Nanobody substitutions against Bacillus subtilis YyaT

The target is the uncharacterized protein YyaT: MNIKRITTEADLHEALKIRRGVFIEEQHVSEADEFDEFDTLQEQCQHILVYHENQPVGTGRARIVGHTAKLERICILKPYRKYGLGKIIVSGLEEIMKEKGLTSYKLHGQTQAAGFYQKLGYQISSQEFMEDGIPHVLMTKEISRNIT

The starting nanobody, numbered sequentially along its chain: DVQLVESGGGLVQPGGSLRLSCAASGRTSSIFAMGWFRQAPGKEREFIGAIFWGEGTAYYALSEKGRFTISRDNSKNTLYLQMNSLRPEDTAVYYCAADGFSLSSREGDYDYWGQGTLVTVSS

Folding the sequences together gives this model.
């Protein structure tokens, strides 16, 4: 099991291929809705790859939105969802954004996945809404500023 | 540049416990993850586990059976390995490693290494 922050265009391309497999091919999101201007290596846009047996199988993205880290595009290729890799993706994105000094985190979680994010310290912070035809909730997390 | 120094190794009887420390110095704010490896005589270096340095979640080798716990204290820039229920096959040189970009089970993905501390488990 290996996870790394993406710093090269080649690795970003691998992440986009994983997202195509999950969001476009499996979930039927349109290409125009899936890929956007945040698919870059600019400082505000951070990306992670996760590997299983040396194969890139999952990814996630985090953006700085005001003073909040927004986690998005978290996905794992279907055969690899049984290995607990989602937790390591979220933890890796949080590690990157903690390094940048961010203490507030948010994501749009599919309602059926809310329990997964709650185990990671996220709380439901909205009523359910539809995004791309799937029920979602806003989920938020604050990391304590207590130094000790 | 990051410097890592392991300590806490020694001779311990089977069934005993030992806590290893790895003190980090230099550009420690650039560390993304740290890990523990070990190398028994005549064997390849073996992954034990790794931790996100700031966030603090630890991950262990699939072969690990819950006898070892990785933790860190960022205020002391120190990584720990708590080893319990030690067995003769745990005899090895134990190394800490750090990397600025990855958390990995592969030793080749870590840029910084300590010199190692010897643990001998013997009756």
């Amino acid at each position: 099991m290996n996870i790394k922050r993406i710093t090269t265009e080649a690795d970003l391309h691998e992440a986009l291929k994983i997202r195509r497999g999950v969001f476009i091919e499996e979930q039927h999101v349109s290409e125009a809705d899936e890929f956007d201007e945040f698919d870059t290596l600019q400082e505000q846009c951070q990306h992670i790859l996760v590997y299983h047996e040396n194969q890139p199988v999952g990814t996630g993205r985090a953006r700085i939105v005001g003073h909040t880290a927004k986690l998005e595009r978290i996905c794992i290729l279907k055969p690899y969802r049984k290995y607990g890799l989602g937790k390591i993706i979220v933890s890796g994105l949080e590690e990157i954004m903690k390094e940048k000094g961010l203490t507030s985190y948010k994501l749009h979680g599919q309602t059926q996945a809310a329990g997964f994010y709650q185990k990671l310290g996220y709380q439901i912070s909205s009523q359910e809404f539809m995004e791309d035809g799937i029920p979602h909730v806003l989920m938020t997390k604050e990391i304590s500023r207590n130094i000790t | 540049d990051v410097q890592l120094v392991e300590s806490g190794g020694g001779l311990v009887q089977p069934g005993g416990s030992l806590r290893l420390s790895c003190a980090a110095s230099g550009r420690t704010s650039s560390i993304f993850a740290m890990g523990w490896f070990r190398q028994a005589p005549g064997k390849e270096r073996e992954f034990i586990g790794a931790i996100f340095w700031g966030e603090g979640t630890a991950y262990y080798a699939l072969s690990e059976k819950g006898r070892f716990t990785i933790s860190r204290d960022n205020s002391k820039n120190t990584l720990y390995l708590q080893m319990n229920s030690l067995r003769p096959e745990d005899t090895a040189v134990y190394y800490c490693a750090a990397d600025g970009f990855s958390l990995s089970s592969r030793e080749g993905d870590y840029d910084y290494w300590g010199q190692g501390t010897l643990v001998t488990v013997s009756s």

Structures and binding changes alike come from computed predictions of each variant's interface, not from measurements.

1. In the binder, CDR2's Thr57 grazes target Lys87 and Ser91, and CDR3's Arg106 hydrogen-bonds to target Asn54. What follows from Thr57 to Asn with Arg106 to Thr?

Prediction: The variant is a comparable predicted binder, so the starting design remains the running best. Asn57 gains a hydrogen bond to target Ser91, while Thr106 loses the one to Asn54. Gain and loss may cancel.

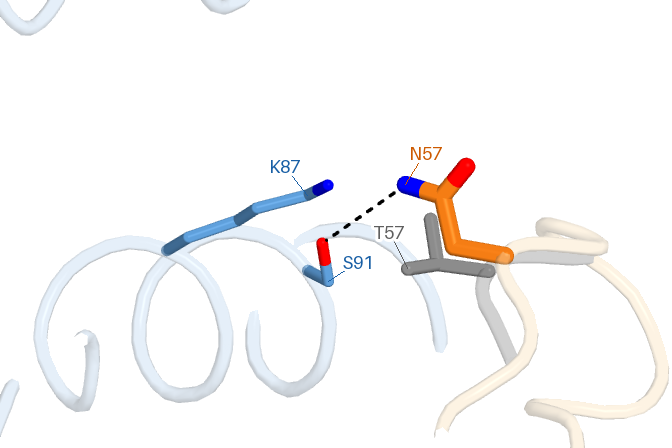
Thr57 to Asn beside target Lys87 and Ser91, with the old side chain gray, the new one orange and target residues blue. Each close-up shows one of several predicted models, with close polar atoms joined by dashes; a bond that most other predictions lack is treated as absent in the text.

2. Phe52 in CDR2 rests against target Ile3 and the helix residues Ile88, Ser91, Gly92 and Glu95, while Thr57 only brushes that helix. How do Phe52 to Leu and Thr57 to Phe fare together?

Prediction: They make a far poorer predicted binder and are dropped. The nanobody cannot be placed reliably. Leucine may fail to cover the surface beneath the aromatic ring, though the added bulk at 57 could also matter.

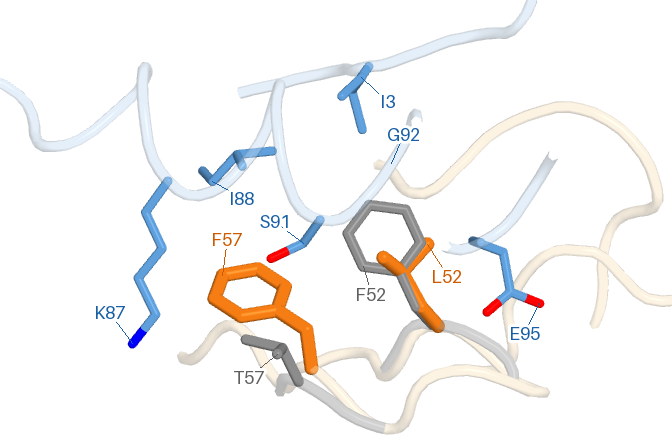
Phe52 to Leu and Thr57 to Phe, with target Ile3, Lys87, Ile88, Ser91, Gly92 and Glu95.

3. Phe101 in CDR3 pairs its backbone with that of target Arg5 and lies against Arg5 and Thr7. What does Phe101 to Leu do?

Prediction: It gives a better predicted binder, which becomes the running best. Leu101 keeps the backbone bond and the packing at Arg5, but loses Thr7. A smaller hydrophobic side chain may sit more easily beside this strand, although the contacts alone do not explain the gain.

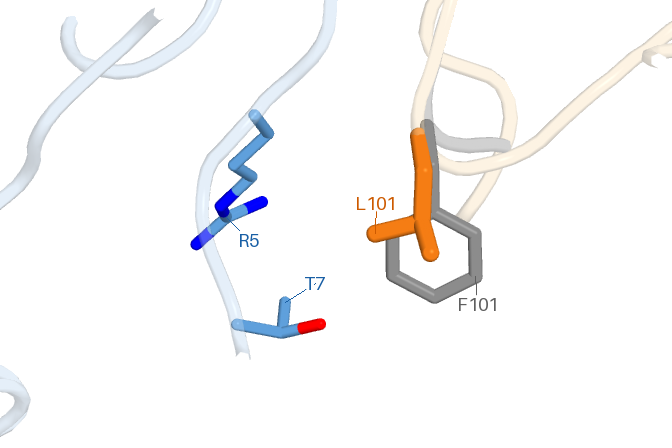
Phe101 to Leu beside target Arg5 and Thr7.

4. Ser102 in CDR3 sits against Lys4 on the target strand. Does Ser102 to Thr make a difference?

Prediction: Predicted binding is about the same, and serine stays. Thr102 only skims target Asn2, Ile3 and Lys4, so its extra methyl group seems to add little. Elsewhere, binder Asn74 and Ser75 hydrogen-bond to the backbone of target Thr148.

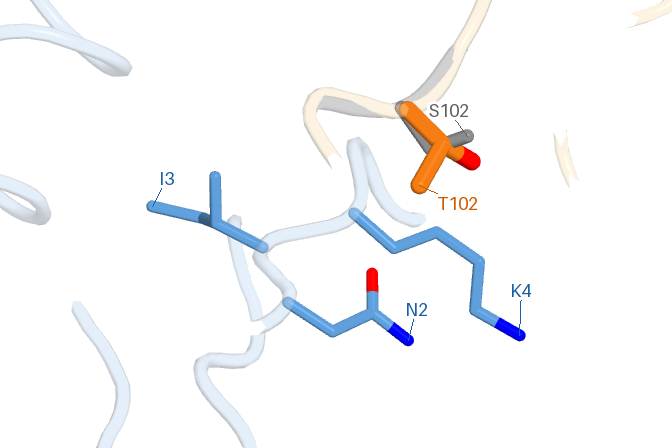
Ser102 to Thr beside target Asn2, Ile3 and Lys4.

5. What about Ser102 to Glu, which places a negative charge where the serine touches target Lys4?

Prediction: This is an equivalent predicted binder and is not kept. Glu102 hydrogen-bonds to target Asn2 and lies against Lys4 without forming a salt bridge. Binder Phe32, Phe52 and Ser104 each lose some packing, perhaps offsetting the new bond.

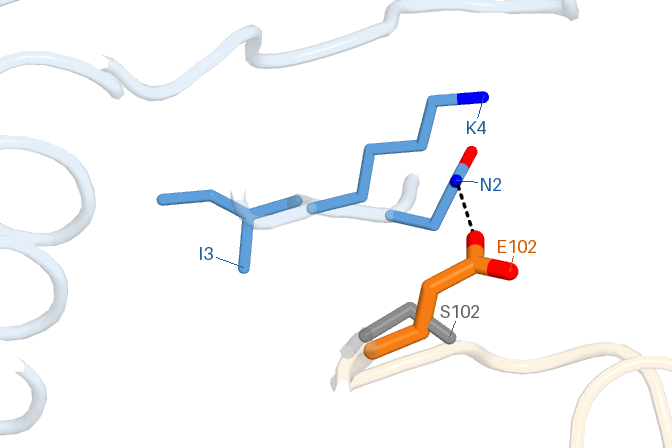
Ser102 to Glu beside target Asn2, Ile3 and Lys4.

6. Glu55 in CDR2 hydrogen-bonds to target Ser91, touches Glu95 and lies near the like-charged Glu94. Leu101 lies along target Arg5. What comes of Glu55 to Asn with Leu101 to Gln?

Prediction: The result is a poorer predicted binder, and neither substitution is kept. Asn55 hydrogen-bonds to target Glu95 and the Ser91 backbone, and Gln101 retains the Arg5 contacts. Lost packing at 55 or greater polarity at 101 could be responsible.

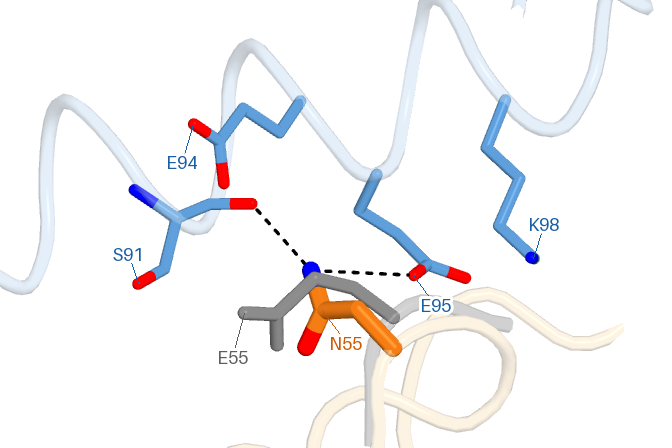
Glu55 to Asn among target Ser91, Glu94, Glu95 and Lys98.

7. Binder Phe52 spans target Ile3 and the helix, and Leu101 contacts target Arg5. How does Phe52 to Leu fare alongside Leu101 to Phe?

Prediction: A much poorer predicted binder results, with no dependable placement, and it is discarded. The variant is simply the starting design with Leu52. Since Phe101 alone is only a moderate disadvantage, losing the ring at 52 is the likely main cause.

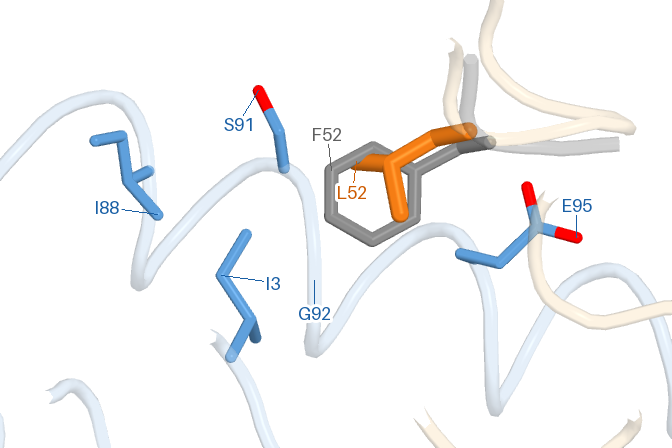
Phe52 to Leu among target Ile3, Ile88, Ser91, Gly92 and Glu95.

8. Trp53 in CDR2 makes only glancing contact with target Glu95. What is the effect of Trp53 to Asn?

Prediction: The variant is a far poorer predicted binder, so tryptophan stays. Asn53 touches Glu95 just as lightly, but binder Glu55 loses target Ser91 and binder Phe32 loses target Ile96, while new contacts appear elsewhere. The large ring may brace the binding loops, a role that its direct contacts would not reveal.

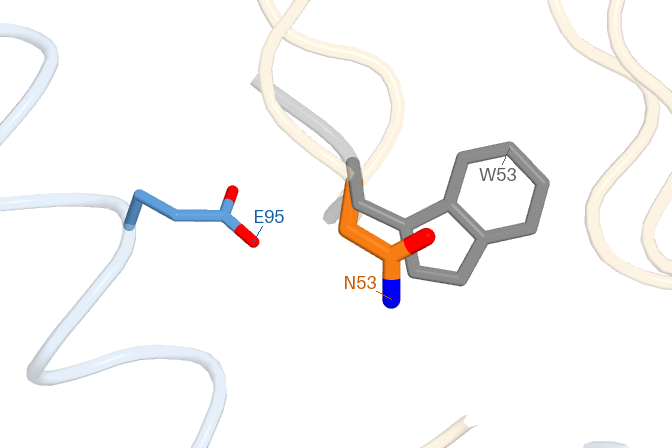
Trp53 to Asn beside target Glu95.

9. In CDR2, Thr57 brushes target Lys87 and Ser91, and Tyr59 leans on target Met1 and Ile88. What happens with Thr57 to Glu and Tyr59 to Ile?

Prediction: Predicted binding is much poorer, no trustworthy arrangement emerges, and both are dropped. Isoleucine may lack the tyrosine's reach, or a charge at 57 may fit badly. The trial cannot separate these possibilities.

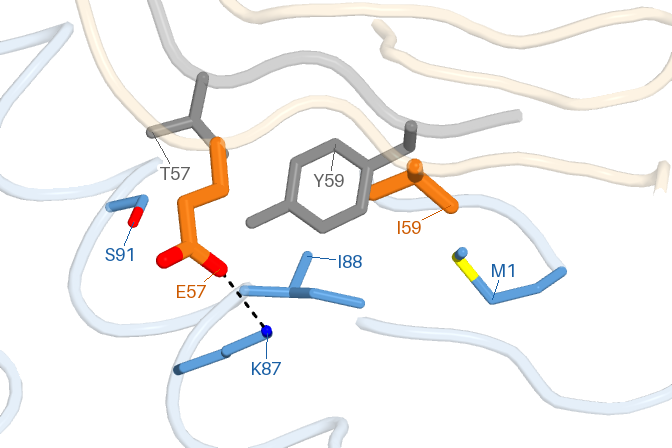
Tyr59 to Ile and Thr57 to Glu, with target Met1, Lys87, Ile88 and Ser91.

10. Along CDR3, Leu101 meets target Arg5 and Ser104 meets target Asn2. What do Leu101 to Asp and Ser104 to Tyr yield?

Prediction: They yield a far poorer predicted binder of uncertain placement, leaving the running best unchanged. Aspartate could in principle attract Arg5, but either its polarity or the tyrosine's bulk may disturb the backbone pairing with the target strand.

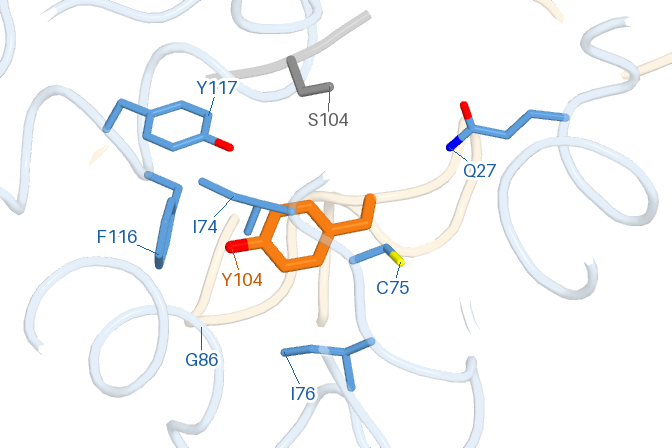
Ser104 to Tyr, with the old binder overlaid on the new pose, near target Gln27, Ile74, Cys75, Ile76, Gly86, Phe116 and Tyr117.

11. Phe32 in CDR1 presses against Glu95 and Ile96 of the target helix. How does the design respond to Phe32 to Gly?

Prediction: It becomes a much poorer predicted binder, without a reliable pose, and Phe32 is retained. Glycine removes the hydrophobic cover over this part of the helix and may also loosen the loop, either of which could explain the loss.

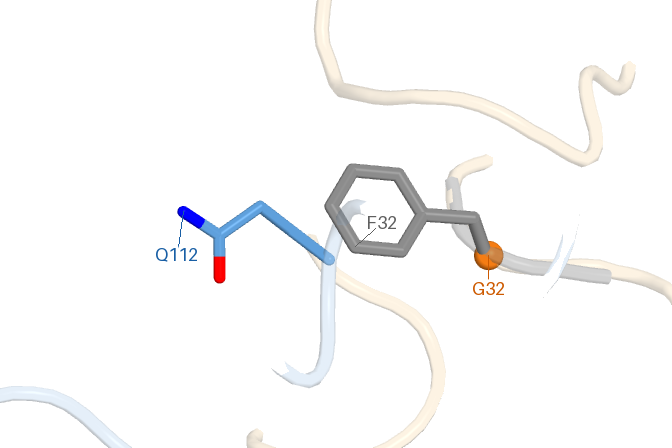
Phe32 to Gly, with the old binder overlaid on the new pose, near target Gln112.

12. The backbones of CDR2's Gly54 and Glu55 hydrogen-bond to target Glu95, and the Glu55 side chain bonds to target Ser91 near Glu94. What results from Gly54 to Ser with Glu55 to Ile?

Prediction: This is a better predicted binder, and both substitutions join the running best. The backbone bonds persist, and Ser54 adds hydrogen bonds to target Glu95 and Lys98. Ile55 nestles against Ser91, Glu94, Glu95 and Lys98 on the helix. Relief of charge repulsion, broader packing and the new bonds may all contribute.

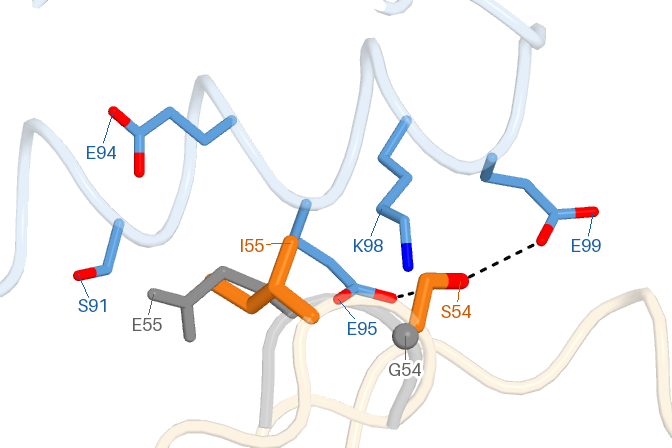
Glu55 to Ile and Gly54 to Ser, with target Ser91, Glu94, Glu95, Lys98 and Glu99.

13. Binder Phe52 now covers target Ile3, Ser91, Gly92 and Glu95. What does Phe52 to Ile bring?

Prediction: A far poorer predicted binder emerges, too uncertain in position to assign contacts, and phenylalanine stays. As with leucine, hydrophobicity alone seems insufficient. Target Gly92 has no side chain, so it probably leaves a shallow patch suited to a flat ring.

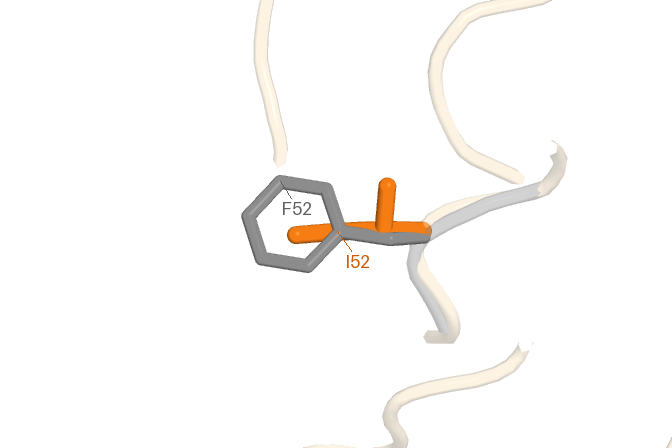
Phe52 to Ile, with the old binder overlaid on the new pose.

14. Binder Ile55 touches the target helix around Glu94 and Glu95, and CDR3's Leu103 pairs backbones with target Ile3. How do Ile55 to Lys and Leu103 to Gln perform?

Prediction: The pair makes a much poorer predicted binder, with no credible docking, and is set aside. Despite the nearby glutamates, lysine could be repelled by target Lys98. Alternatively, glutamine could unsettle CDR3.

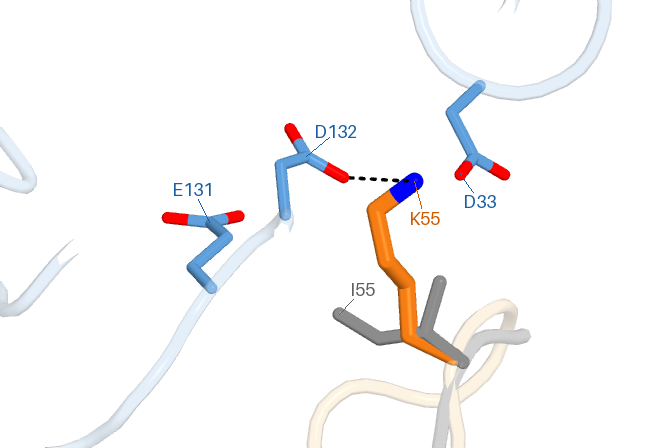
Ile55 to Lys, with the old binder overlaid on the new pose, near target Asp33, Glu131 and Asp132.

15. Binder Ile55 lies among target Ser91, Glu94, Glu95 and Lys98. What follows from Ile55 to Ser alone?

Prediction: The variant is a poorer predicted binder, so isoleucine remains. Ser55 adds a hydrogen bond to target Glu95 but gives up the packing, and binder Ser54 loses its hold on target Lys98. Covering the carbon stems of these charged side chains appears to be worth more than another polar bond.

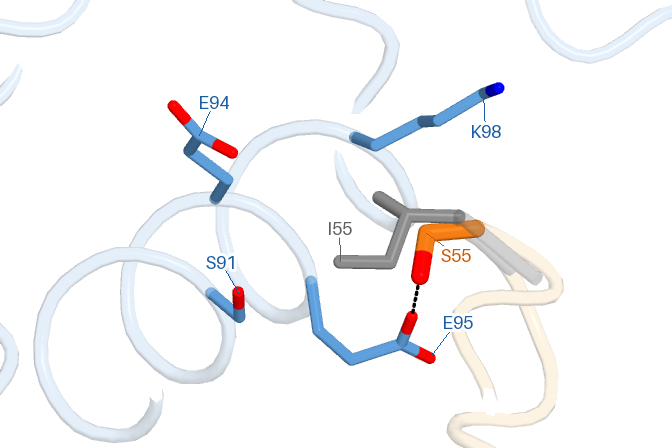
Ile55 to Ser among target Ser91, Glu94, Glu95 and Lys98.

16. With binder Ile55 on the target helix and Leu101 against target Arg5, what do Ile55 to Asn and Leu101 to Phe produce?

Prediction: They produce a far poorer predicted binder and are not carried forward. Asn55 hydrogen-bonds to target Glu95 and the Ser91 backbone, but its packing shrinks to Glu95. Phe101 keeps its backbone bond while its packing shifts to target Thr7. Reduced helix coverage probably compounds the reversal of trial 3.

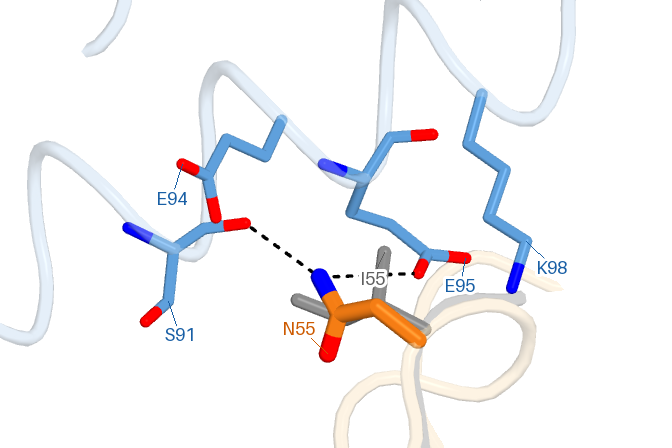
Ile55 to Asn among target Ser91, Glu94, Glu95 and Lys98.

17. Starting from those same helix and Arg5 contacts, what if Ile55 to Glu accompanies Leu101 to Phe?

Prediction: This is a poorer predicted binder, and the running best stands. Glu55 regains its hydrogen bond to target Ser91 but again sits near the negative Glu94, while Phe101 touches target Arg5 and Thr7. The loss is smaller than with asparagine, so charge repulsion cannot be the whole story at 55. Glutamate's longer chain may preserve more packing.

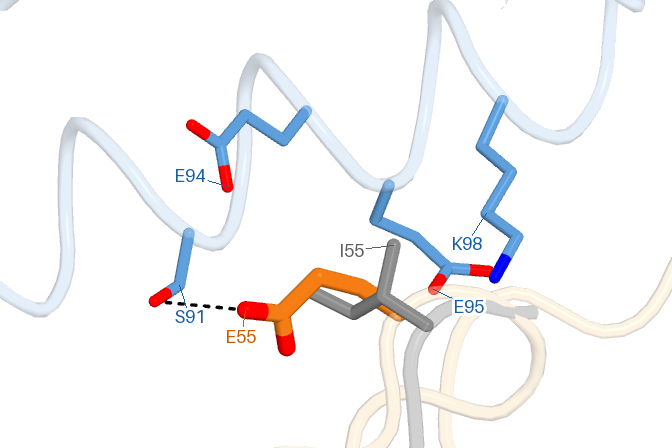
Ile55 to Glu among target Ser91, Glu94, Glu95 and Lys98.

18. Ala58 in CDR2 has no consistent contact with the target, while Ser105 in CDR3 hydrogen-bonds to the backbone of target Met1. What is the effect of Ala58 to Thr with Ser105 to Glu?

Prediction: Together they give a better predicted binder and enter the running best. Glu105 keeps the hydrogen bonds and also rests against Met1, and binder Thr57 settles onto target Ser91. The added packing may help, but Thr58, though still away from the target, could contribute by shaping CDR2.

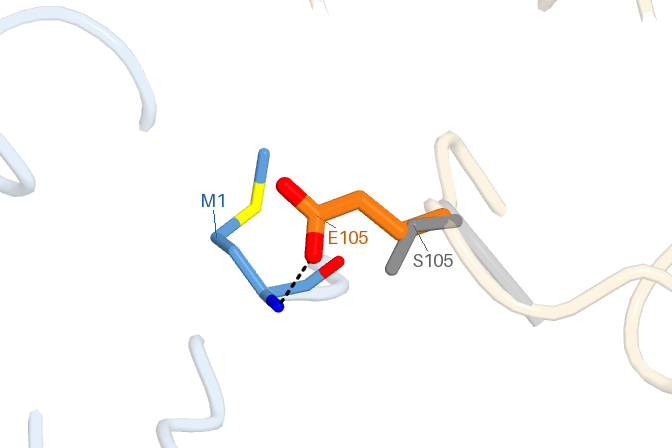
Ser105 to Glu beside target Met1.

19. Ser54 in CDR2 hydrogen-bonds to target Glu95 and, through its backbone, to Lys98, which it also leans against. What does Ser54 to His do?

Prediction: The variant is a better predicted binder and becomes the running best. His54 preserves the hydrogen bonds and spreads across target Glu95, Lys98 and Glu99, while the backbone of binder Trp53 gains a bond to Glu95. The imidazole ring probably helps by adding surface while remaining polar enough for this charged patch.

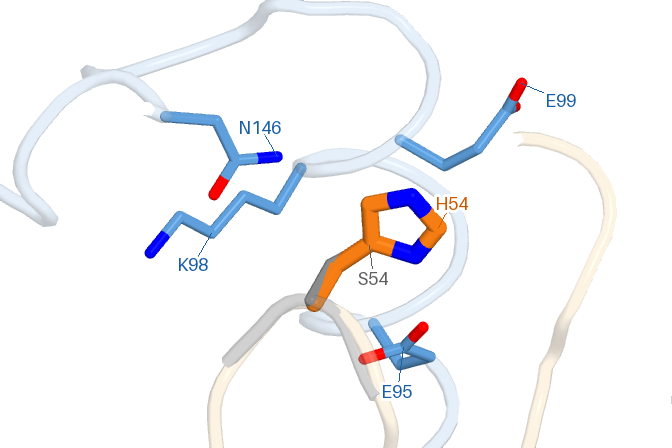
Ser54 to His among target Glu95, Lys98, Glu99 and Asn146.

The overall best design carries Gly54 to His, Glu55 to Ile, Ala58 to Thr, Phe101 to Leu and Ser105 to Glu. It is a far better predicted binder than the start, with a confidently modelled interface.

Its sequence: DVQLVESGGGLVQPGGSLRLSCAASGRTSSIFAMGWFRQAPGKEREFIGAIFWHIGTTYYALSEKGRFTISRDNSKNTLYLQMNSLRPEDTAVYYCAADGLSLSEREGDYDYWGQGTLVTVSS

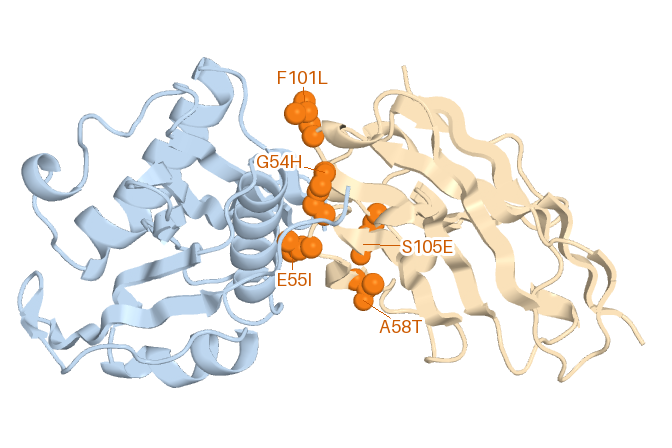
The whole final complex, with the target pale blue, the binder pale orange and side chains that differ from the start as orange spheres.

The predictions favor a binder that holds both the YyaT helix around Ser91 to Glu99 and its N-terminal strand. On the helix side, they favor aromatic rings at binder positions 32 and 52, a hydrogen-bonding ring at 54 and hydrophobic isoleucine at 55, with Trp53 retained as a likely support. Along the strand, binder positions 101, 103 and 105 pair backbones with target Arg5, Ile3 and Met1. Leucine is preferred to phenylalanine at 101, and Glu105 is favored in combination with Thr58. Position 102 accepts serine, threonine or glutamate about equally.

The substitutions to avoid, by these predictions, are those that remove the rings at 32, 52 or 53, or trade packing at 55 for a small polar side chain. Replacing binder Tyr59, Leu103 or Ser104, or making 101 polar, also calls for caution, although those losses appear only in paired substitutions.